# Mutating a nanobody against a GNAT acetyltransferase

A tryptophan on a short stretch of helix, with a tyrosine beside it and another tryptophan a turn away, was the landmark of this site. The target was an acetyltransferase (GNAT) domain-containing protein from Lachnospiraceae, and the binder was a nanobody.

Target sequence: MVIETDRLIIRDIELPDGEAFIHMALDGSLNDVGFGKDCSYWMDDWIIEAQNLAREDDPRKNYLAYVIEDKITGSPAGAVGCTFYEDLEKVGITYFIGADFRNNGYASEAIKLYRFYLAQRNQQF

Starting nanobody: QVQLVESGGGLAKPGGSLRLSCVATGTDYLIIFMGWYRQAPGKDRELVAEISNKGETKYADSVKGRFTISRDDAKNAVYLQMSDLKSEDTAVYYCNIKVAILRGVIPPTIDYWGQGTRVTVSS

Predicted complex (target, then binder):
């Protein structure tokens, strides 16, 4: 999947993206979202699972996760997707933005784009 | 449910050796760390050794060169080979694992602990 705005690309996660996510986690700014310093020990497994789930493209099967790429730097700026909450039987939008990319409106821009993508797929939240 | 079964503790003389074993059952989650902590009477629990799923190790300064940690991922087991034992190694040794649950965009991690195995080093 590849969708974009003027400033952002939302695309499938690949194994090389893991280095950027690990780097974002180094200063602790992603601890609140669960990407702590130990993320390097599960990052590749998480990306492989995300790739498999993205191939199925079913928001009710665990989660869907995509890179938010900054067009200016060509670097990952964060991730956006959805998580299936089994106890509620609901899909919710989830995201994070690396500290160096915050306060640019990237989260709102990425969520809006991804929400439109899901709506075109006739997905309910 | 996750269970940690420790074995291999006991009595040793100074200069002797013991091998601690711990087997984790009841999980198919990714075990990112396995390790050993110890607690002597009247003291806080301290890290002795840990080993990651990438083979990276960390040791307390007091045991470097004397203790060796290893893991067997096929058995979900962690081992602590203790050599050149000293009286200050006397403690209850606790197995610890940390797992990552790859569920959702934000995977949680959880620590599990064993019940402990006593090591006594005395002449």
């Amino acid at each position: 999947m590849v969708i974009e705005t003027d400033r952002l690309i939302i695309r499938d996660i690949e194994l090389p993206d893991g280095e950027a996510f690990i780097h974002m986690a180094l200063d602790g700014s992603l601890n609140d979202v669960g990407f702590g310093k130990d993320c390097s020990y599960w990052m590749d497994d998480w990306i492989i699972e995300a790739q498999n789930l993205a191939r199925e493209d079913d928001p009710r099967k665990n989660y869907l996760a995509y890179v938010i790429e900054d067009k200016i730097t060509g670097s990952p700026a964060g991730a956006v997707g959805c998580t299936f909450y089994e106890d509620l039987e609901k899909v919710g939008i989830t995201y994070f933005i690396g500290a160096d990319f915050r306060n640019n409106g990237y989260a709102s821009e990425a969520i809006k784009l991804y929400r439109f993508y899901l709506a075109q797929r006739n997905q309910q939240f | 449910q996750v269970q940690l079964v420790e074995s291999g503790g006991g009595l040793a003389k100074p200069g002797g050796s013991l091998r601690l074993s711990c087997v984790a059952t009841g999980t198919d989650y990714l075990i990112i760390f396995m390790g050993w902590y110890r607690q002597a009477p009247g003291k806080d629990r301290e890290l002795v050794a840990e080993i990651s799923n990438k083979g990276e190790t960390k040791y307390a300064d007091s045991v470097k060169g004397r203790f060796t940690i290893s893991r067997d991922d096929a058995k979900n087991a962690v081992y602590l080979q203790m050599s050149d034992l000293k009286s200050e190694d006397t403690a209850v040794y606790y197995c610890n694992i940390k797992v990552a649950i790859l569920r959702g965009v934000i995977p949680p991690t959880i620590d599990y602990w064993g019940q402990g195995t006593r090591v006594t080093v005395s002449s």

Every structure and binding effect here was computed from predicted interfaces, not measured. Numbering runs sequentially along each chain rather than following an antibody scheme.

In the starting model, the nanobody's Leu30, Ile32, Ala100 and Pro107 gathered around that tryptophan, Trp42. CDR1 and CDR2 shared the target's neighbouring Tyr41, while CDR3 reached past the helix to the target's strands. This design served as the first lead.

## 1. Thr109Ile

Thr109Ile, in CDR3, ranked lower than the starting design. The threonine had only grazed the target's Trp42, and the variant could not be placed with confidence, so the contacts did not explain the loss.

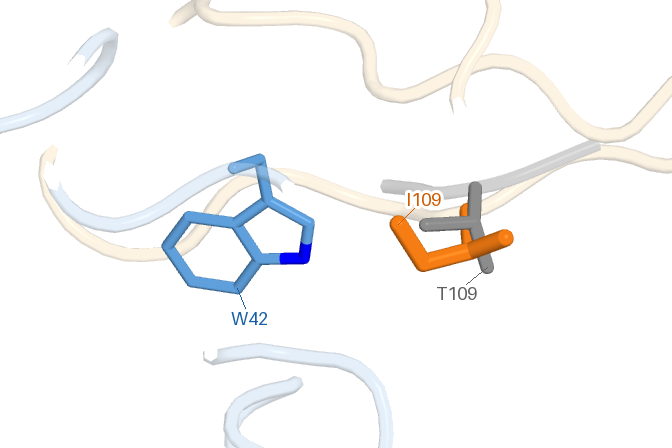
Thr109Ile beside the target's Trp42, with the old side chain in gray, the new one in orange and the target in blue. Only one of the repeated predictions is pictured each time, with dashes for its possible hydrogen bonds; the discussion ignores those that don't recur across predictions.

## 2. Pro107Tyr

With Pro107Tyr, predicted affinity fell sharply. This CDR3 proline had rested against the target's Trp42 and Trp46. No reliable pose emerged for the variant, but a tyrosine ring may have been too large for the space beside the tryptophans.

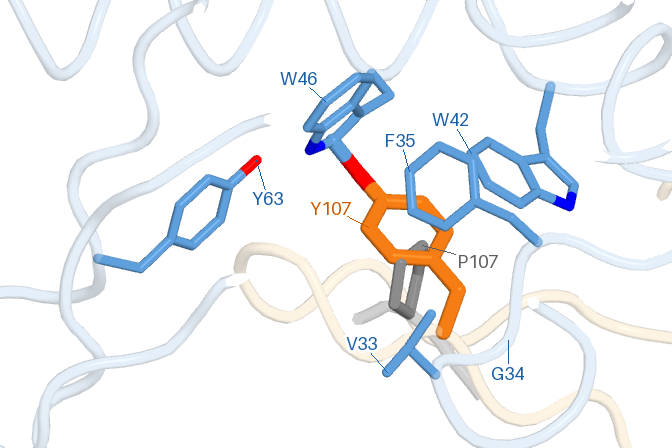
Pro107Tyr with the target's Val33, Phe35, Trp42 and Trp46.

## 3. Arg103Ser

Arg103Ser weakened the modelled interaction. The CDR3 arginine had brushed the target's Asn62, Tyr63 and Glu86; serine kept light contact with the first two and touched Thr83 instead of Glu86. The nanobody's Val105 also lost its backbone hydrogen bond to the target's Thr83. Either that loss or a missing attraction to the glutamate could have contributed.

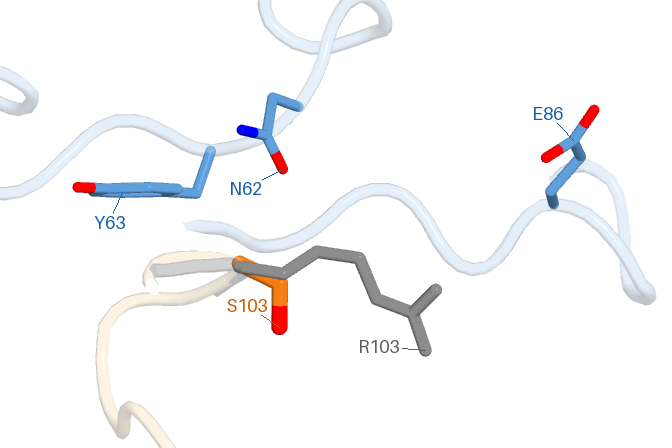
Arg103Ser near the target's Asn62, Tyr63 and Glu86.

## 4. Glu56Asp and Gly104Ile

Computed binding went down when Glu56Asp was paired with Gly104Ile. In the current lead, Glu56 of CDR2 hydrogen-bonded to the target's Tyr41, and Gly104 of CDR3 made a backbone hydrogen bond to the target's Asn62. Aspartate has less reach than glutamate, and isoleucine restricts a backbone that glycine leaves free. With the pose uncertain, neither mutation could be singled out.

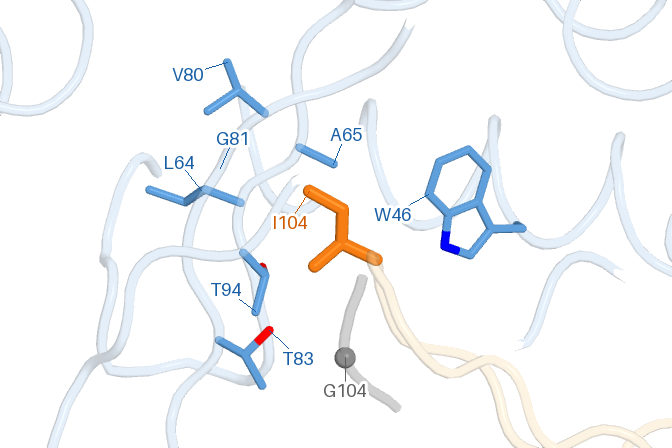
Gly104Ile, with the variant laid onto the earlier design's pose, among the target's Trp46, Ala65, Val80, Thr83 and Thr94.

## 5. Arg103Lys

Arg103Lys was predicted to be damaging. Lysine still skimmed the target's Asn62 and Tyr63 but, like serine, did not reach Glu86. Positive charge alone was apparently not enough, and arginine's length or broad guanidinium group may have mattered, although such faint contacts were thin evidence.

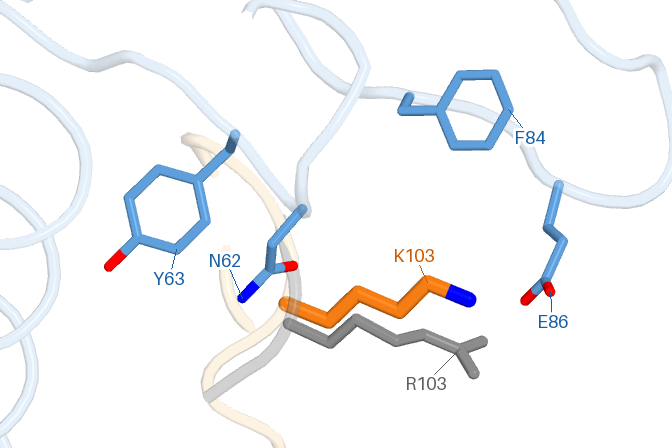
Arg103Lys with the target's Asn62, Tyr63, Phe84 and Glu86.

## 6. Pro107Lys and Thr109Ser

Together, Pro107Lys and Thr109Ser ranked lower than the current lead. A long, charged side chain replaced the proline that had lain against the target's Trp42 and Trp46, plausibly a poor match for that hydrophobic patch. Position 109, at the fringe of Trp42, lost a methyl group. The variant had no dependable pose, and the two effects could not be separated.

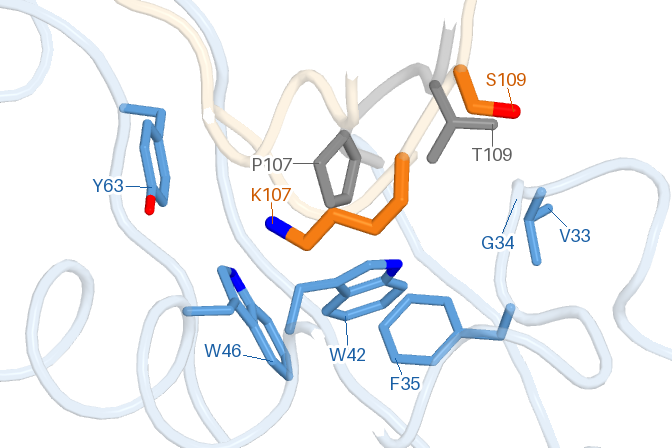
Pro107Lys and Thr109Ser near the target's Phe35, Trp42, Trp46 and Tyr63.

## 7. Ser52Gly

Predicted affinity fell with Ser52Gly in CDR2. The serine had sat against the target's Tyr41, and glycine has no side chain to offer that ring. It may also have loosened the loop, though the modelled complex was too uncertain to show either effect.

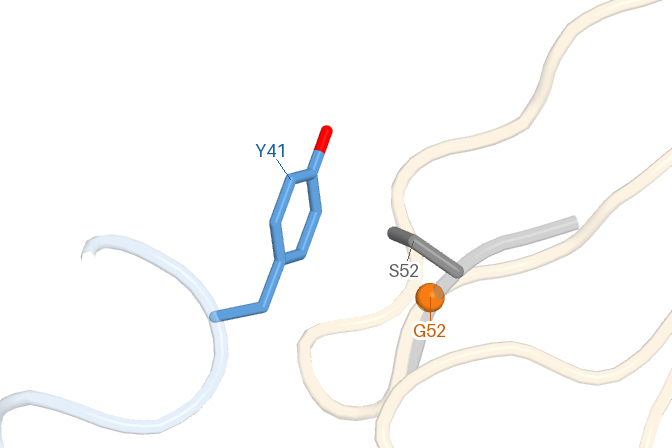
Ser52Gly next to the target's Tyr41.

## 8. Leu102Trp, Gly104Asp and Pro107Tyr

The CDR3 combination of Leu102Trp, Gly104Asp and Pro107Tyr made the modelled interaction much weaker. Leu102 had leaned on the target's Asp45 and Trp46, and both it and Gly104 had made backbone hydrogen bonds to the target's Asn62. No trustworthy pose showed what replaced these. Pro107Tyr had been very costly alone, so the result said little about its companions.

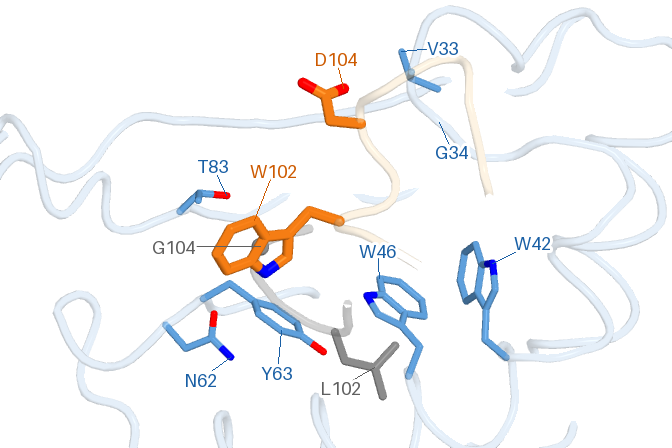
Leu102Trp and Gly104Asp, with the variant laid onto the earlier design's pose, near the target's Trp42, Trp46, Asn62 and Tyr63.

## 9. Ile32Leu and Leu102Tyr

Ile32Leu with Leu102Tyr ranked far lower than the current lead. Ile32 in CDR1 had bridged the target's Tyr41 and Trp42, and moving its branch point could have spoiled that fit. Tyrosine at 102 brought both a ring and a hydroxyl to a position facing the target's Asp45 and Trp46. The variant's placement was unreliable, and either mutation might have been responsible.

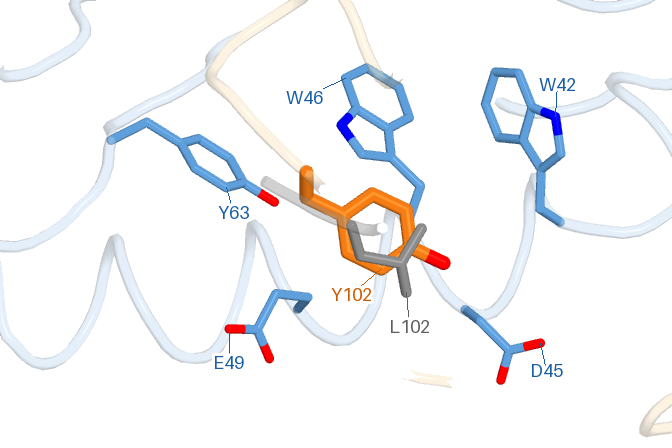
Leu102Tyr with the target's Trp42, Asp45, Trp46, Glu49 and Tyr63.

## 10. Glu56Tyr

Glu56Tyr lowered computed binding. It exchanged the carboxylate that had hydrogen-bonded to the target's Tyr41 for a bulky, neutral ring, and no clear pose resulted. Glutamate's reach and ability to accept a hydrogen bond probably suited this spot, a reading also compatible with the aspartate variant in trial 4.

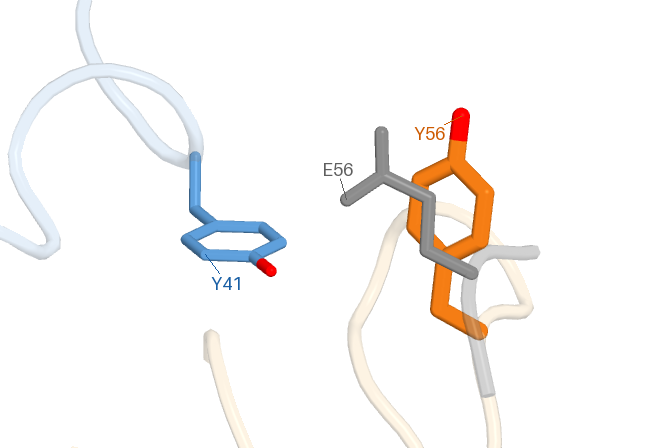
Glu56Tyr beside the target's Tyr41.

## 11. Leu102Phe and Val105Leu

Predicted affinity rose with Leu102Phe and Val105Leu, and this variant became the current lead. Phe102 kept leucine's contacts with the target's Asp45 and Trp46 and extended along the helix to Trp42 and Glu49, giving up the backbone bond to Asn62. Position 105 held on to the target's Thr94 but traded Tyr63, Ala65 and the bond to Thr83 for Tyr95 and Phe96.

Broader packing against aromatic residues seemed to outweigh the lost hydrogen bonds, though neither mutation could take sole credit. The contrast with trial 9 suggested that the trouble there lay with the hydroxyl or Ile32Leu, unless a ring at 102 depended on the change at 105.

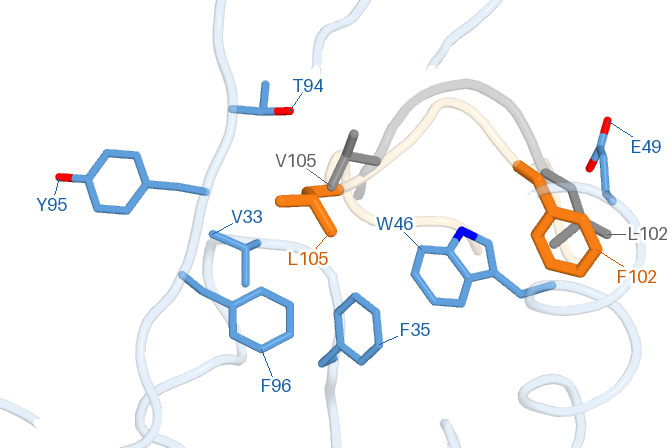
Leu102Phe and Val105Leu among the target's Trp46, Glu49, Thr94, Tyr95 and Phe96.

## 12. Phe33Ser and Arg103Ser

Phe33Ser plus Arg103Ser was predicted to be severely damaging. Phe33 in CDR1 had covered the target's Asp38 and Tyr41, whereas serine found no lasting contact. CDR3 actually gained some: Ser103 made a backbone hydrogen bond to the target's Thr83, Leu105 reached its Val80, and Pro107 met its Phe35. Losing the ring against Tyr41 was a likely cost, but Arg103Ser had already ranked lower by itself and may have shared the blame.

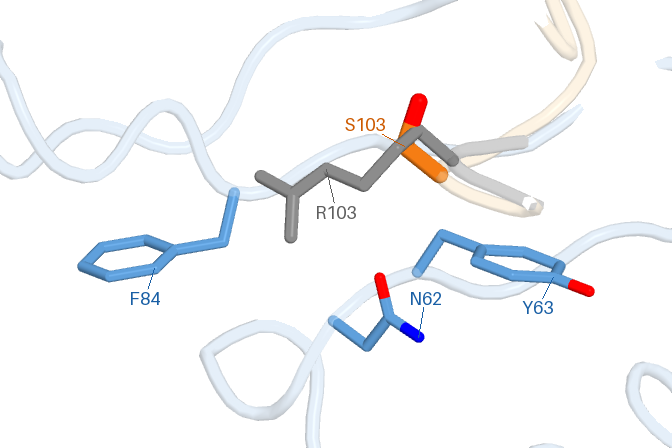
Arg103Ser near the target's Asn62, Tyr63 and Phe84.

## 13. Phe102Leu and Arg103Pro

Computed binding went down steeply with Phe102Leu and Arg103Pro. The reversion removed the ring that had spanned the target's helix from Trp42 to Glu49. Arg103 had only lightly touched the target's Asn62, Tyr63 and Thr83, but proline removes a backbone NH and may have distorted the loop. Lacking a credible pose, the model could not distinguish these causes.

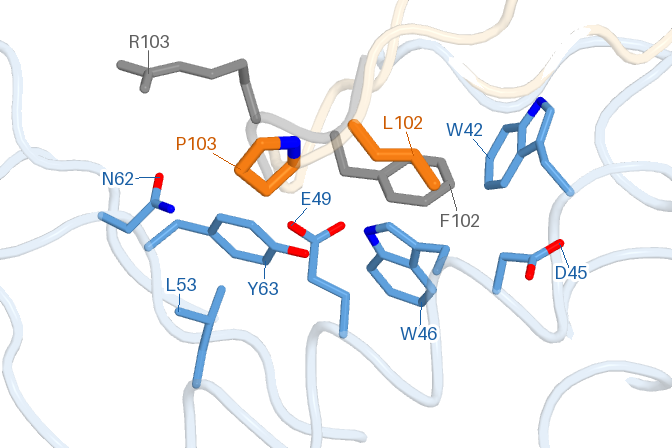
Phe102Leu and Arg103Pro with the target's Trp42, Asp45, Trp46, Glu49, Asn62 and Tyr63.

## 14. Leu30Ile and Leu105Ser

The modelled interaction got weaker with Leu30Ile and Leu105Ser. In CDR1, isoleucine kept the target's Asp45 but lost Trp42. Ser105 gave up leucine's packing against the target's Thr94, Tyr95 and Phe96, settling by Tyr63 and hydrogen-bonding to Thr83 and Thr94. The nanobody's Gly104 also regained its backbone bond to the target's Asn62. The new polar contacts apparently did not repay the hydrophobic packing lost across the two positions.

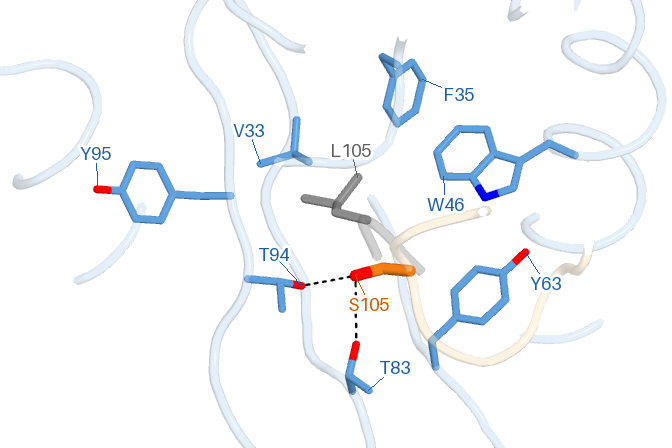
Leu105Ser among the target's Trp46, Tyr63, Thr83, Thr94 and Tyr95.

## 15. Pro107Ala

Pro107Ala ranked higher and was carried forward. In the outgoing lead, the proline had packed only against the target's Gly34. Alanine touched the target's Trp42 and formed a backbone-to-backbone hydrogen bond with its Val33, while the nanobody's Leu105 picked up the target's Val80.

Replacing proline frees a backbone NH, which probably allowed the new bond. Tyrosine and lysine had offered that NH too, albeit in the starting design, so a compact, nonpolar side chain seemed to matter as well.

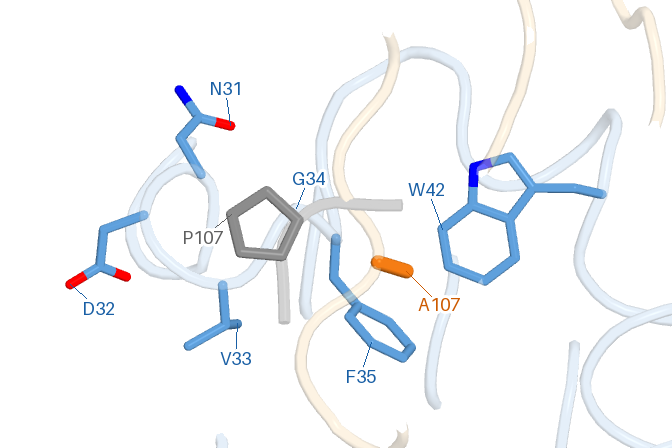
Pro107Ala beside the target's Val33, Gly34, Phe35 and Trp42.

## 16. Gly104Leu and Leu105Ile

With Gly104Leu and Leu105Ile, predicted affinity fell a long way. In the current lead, Gly104 made a backbone hydrogen bond to the target's Trp46, and Leu105 filled a pocket lined by the target's Trp46, Ala65, Ala79, Val80, Thr94, Tyr95 and Phe96. The variant could not be positioned reliably. Every replacement of Gly104 had ranked lower, suggesting little room or a need for glycine's flexibility, but none was tested alone, and isoleucine's shape might also have been at fault.

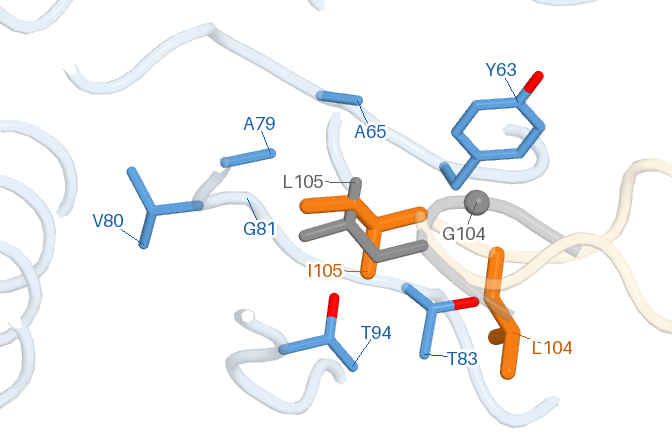
Gly104Leu and Leu105Ile with the target's Tyr63, Ala65, Val80, Thr83 and Thr94.

## 17. Tyr29Asp, Leu105Val and Ala107Val

The combination of Tyr29Asp, Leu105Val and Ala107Val was predicted to be advantageous and became the current lead. Val107 kept the backbone bond to the target's Val33 and the contact with Trp42, adding Phe35 and Trp46. Val105 let go of the target's Trp46 but retained the rest of the pocket, and the nanobody's Ile106 gained packing against the target's Val33 and Thr94.

One reading was that shrinking 105 and enlarging 107 shared out the hydrophobic space better. Position 29 in CDR1 made no persistent contact before or after, so any contribution from it went unexplained, and none of the mutations was isolated.

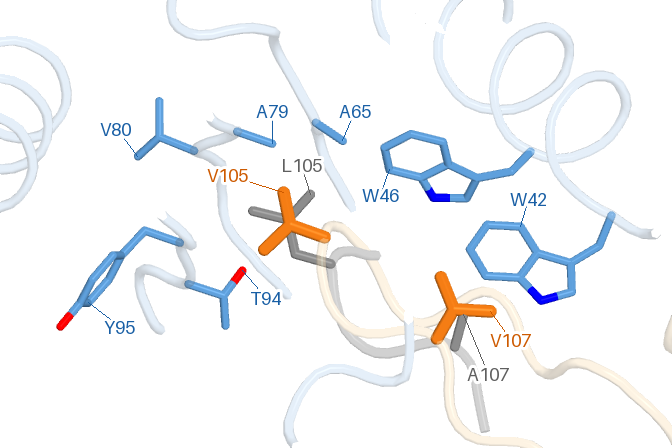
Leu105Val and Ala107Val among the target's Trp42, Trp46, Ala65, Ala79, Val80, Thr94 and Tyr95.

## The final design and what the target favored

The design from trial 17 was the best overall and ranked far higher than the start. It carried Tyr29Asp, Leu102Phe and Pro107Val, with position 105 back at valine but now seated against the target's Ala79, Val80, Tyr95 and Phe96 as well as Ala65 and Thr94.

Final nanobody: QVQLVESGGGLAKPGGSLRLSCVATGTDDLIIFMGWYRQAPGKDRELVAEISNKGETKYADSVKGRFTISRDDAKNAVYLQMSDLKSEDTAVYYCNIKVAIFRGVIVPTIDYWGQGTRVTVSS

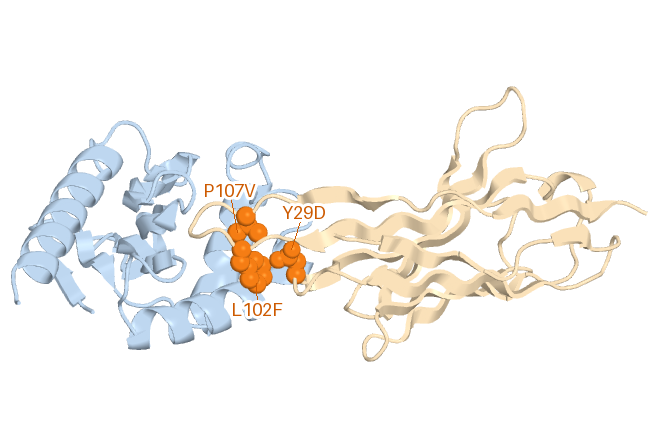
The whole final complex, with the target in pale blue, the nanobody in pale orange and side chains that differ from the start as orange spheres.

The predictions favored a binder that enclosed the target's aromatic helix while reaching its strands. Around the target's Tyr41 and Trp42, that meant keeping the nanobody's hydrophobic Leu30, Ile32 and Phe33, the small Ser52, and the hydrogen bonds from Asn53 and Glu56. Of these, only positions 52 and 56 were tested singly.

In CDR3, they favored phenylalanine at 102 along the helix, arginine at 103, glycine at 104, and valine or leucine at 105 in the strand pocket. Position 107 did best with alanine or valine, compact enough to sit by the target's tryptophans and free to pair with the backbone of its Val33. The changes to avoid, on these predictions, were bulky or charged residues at 107 and, less certainly because they came in combinations, any side chain at 104 or the exchange of hydrophobic packing for serine at the nanobody's positions 33 and 105.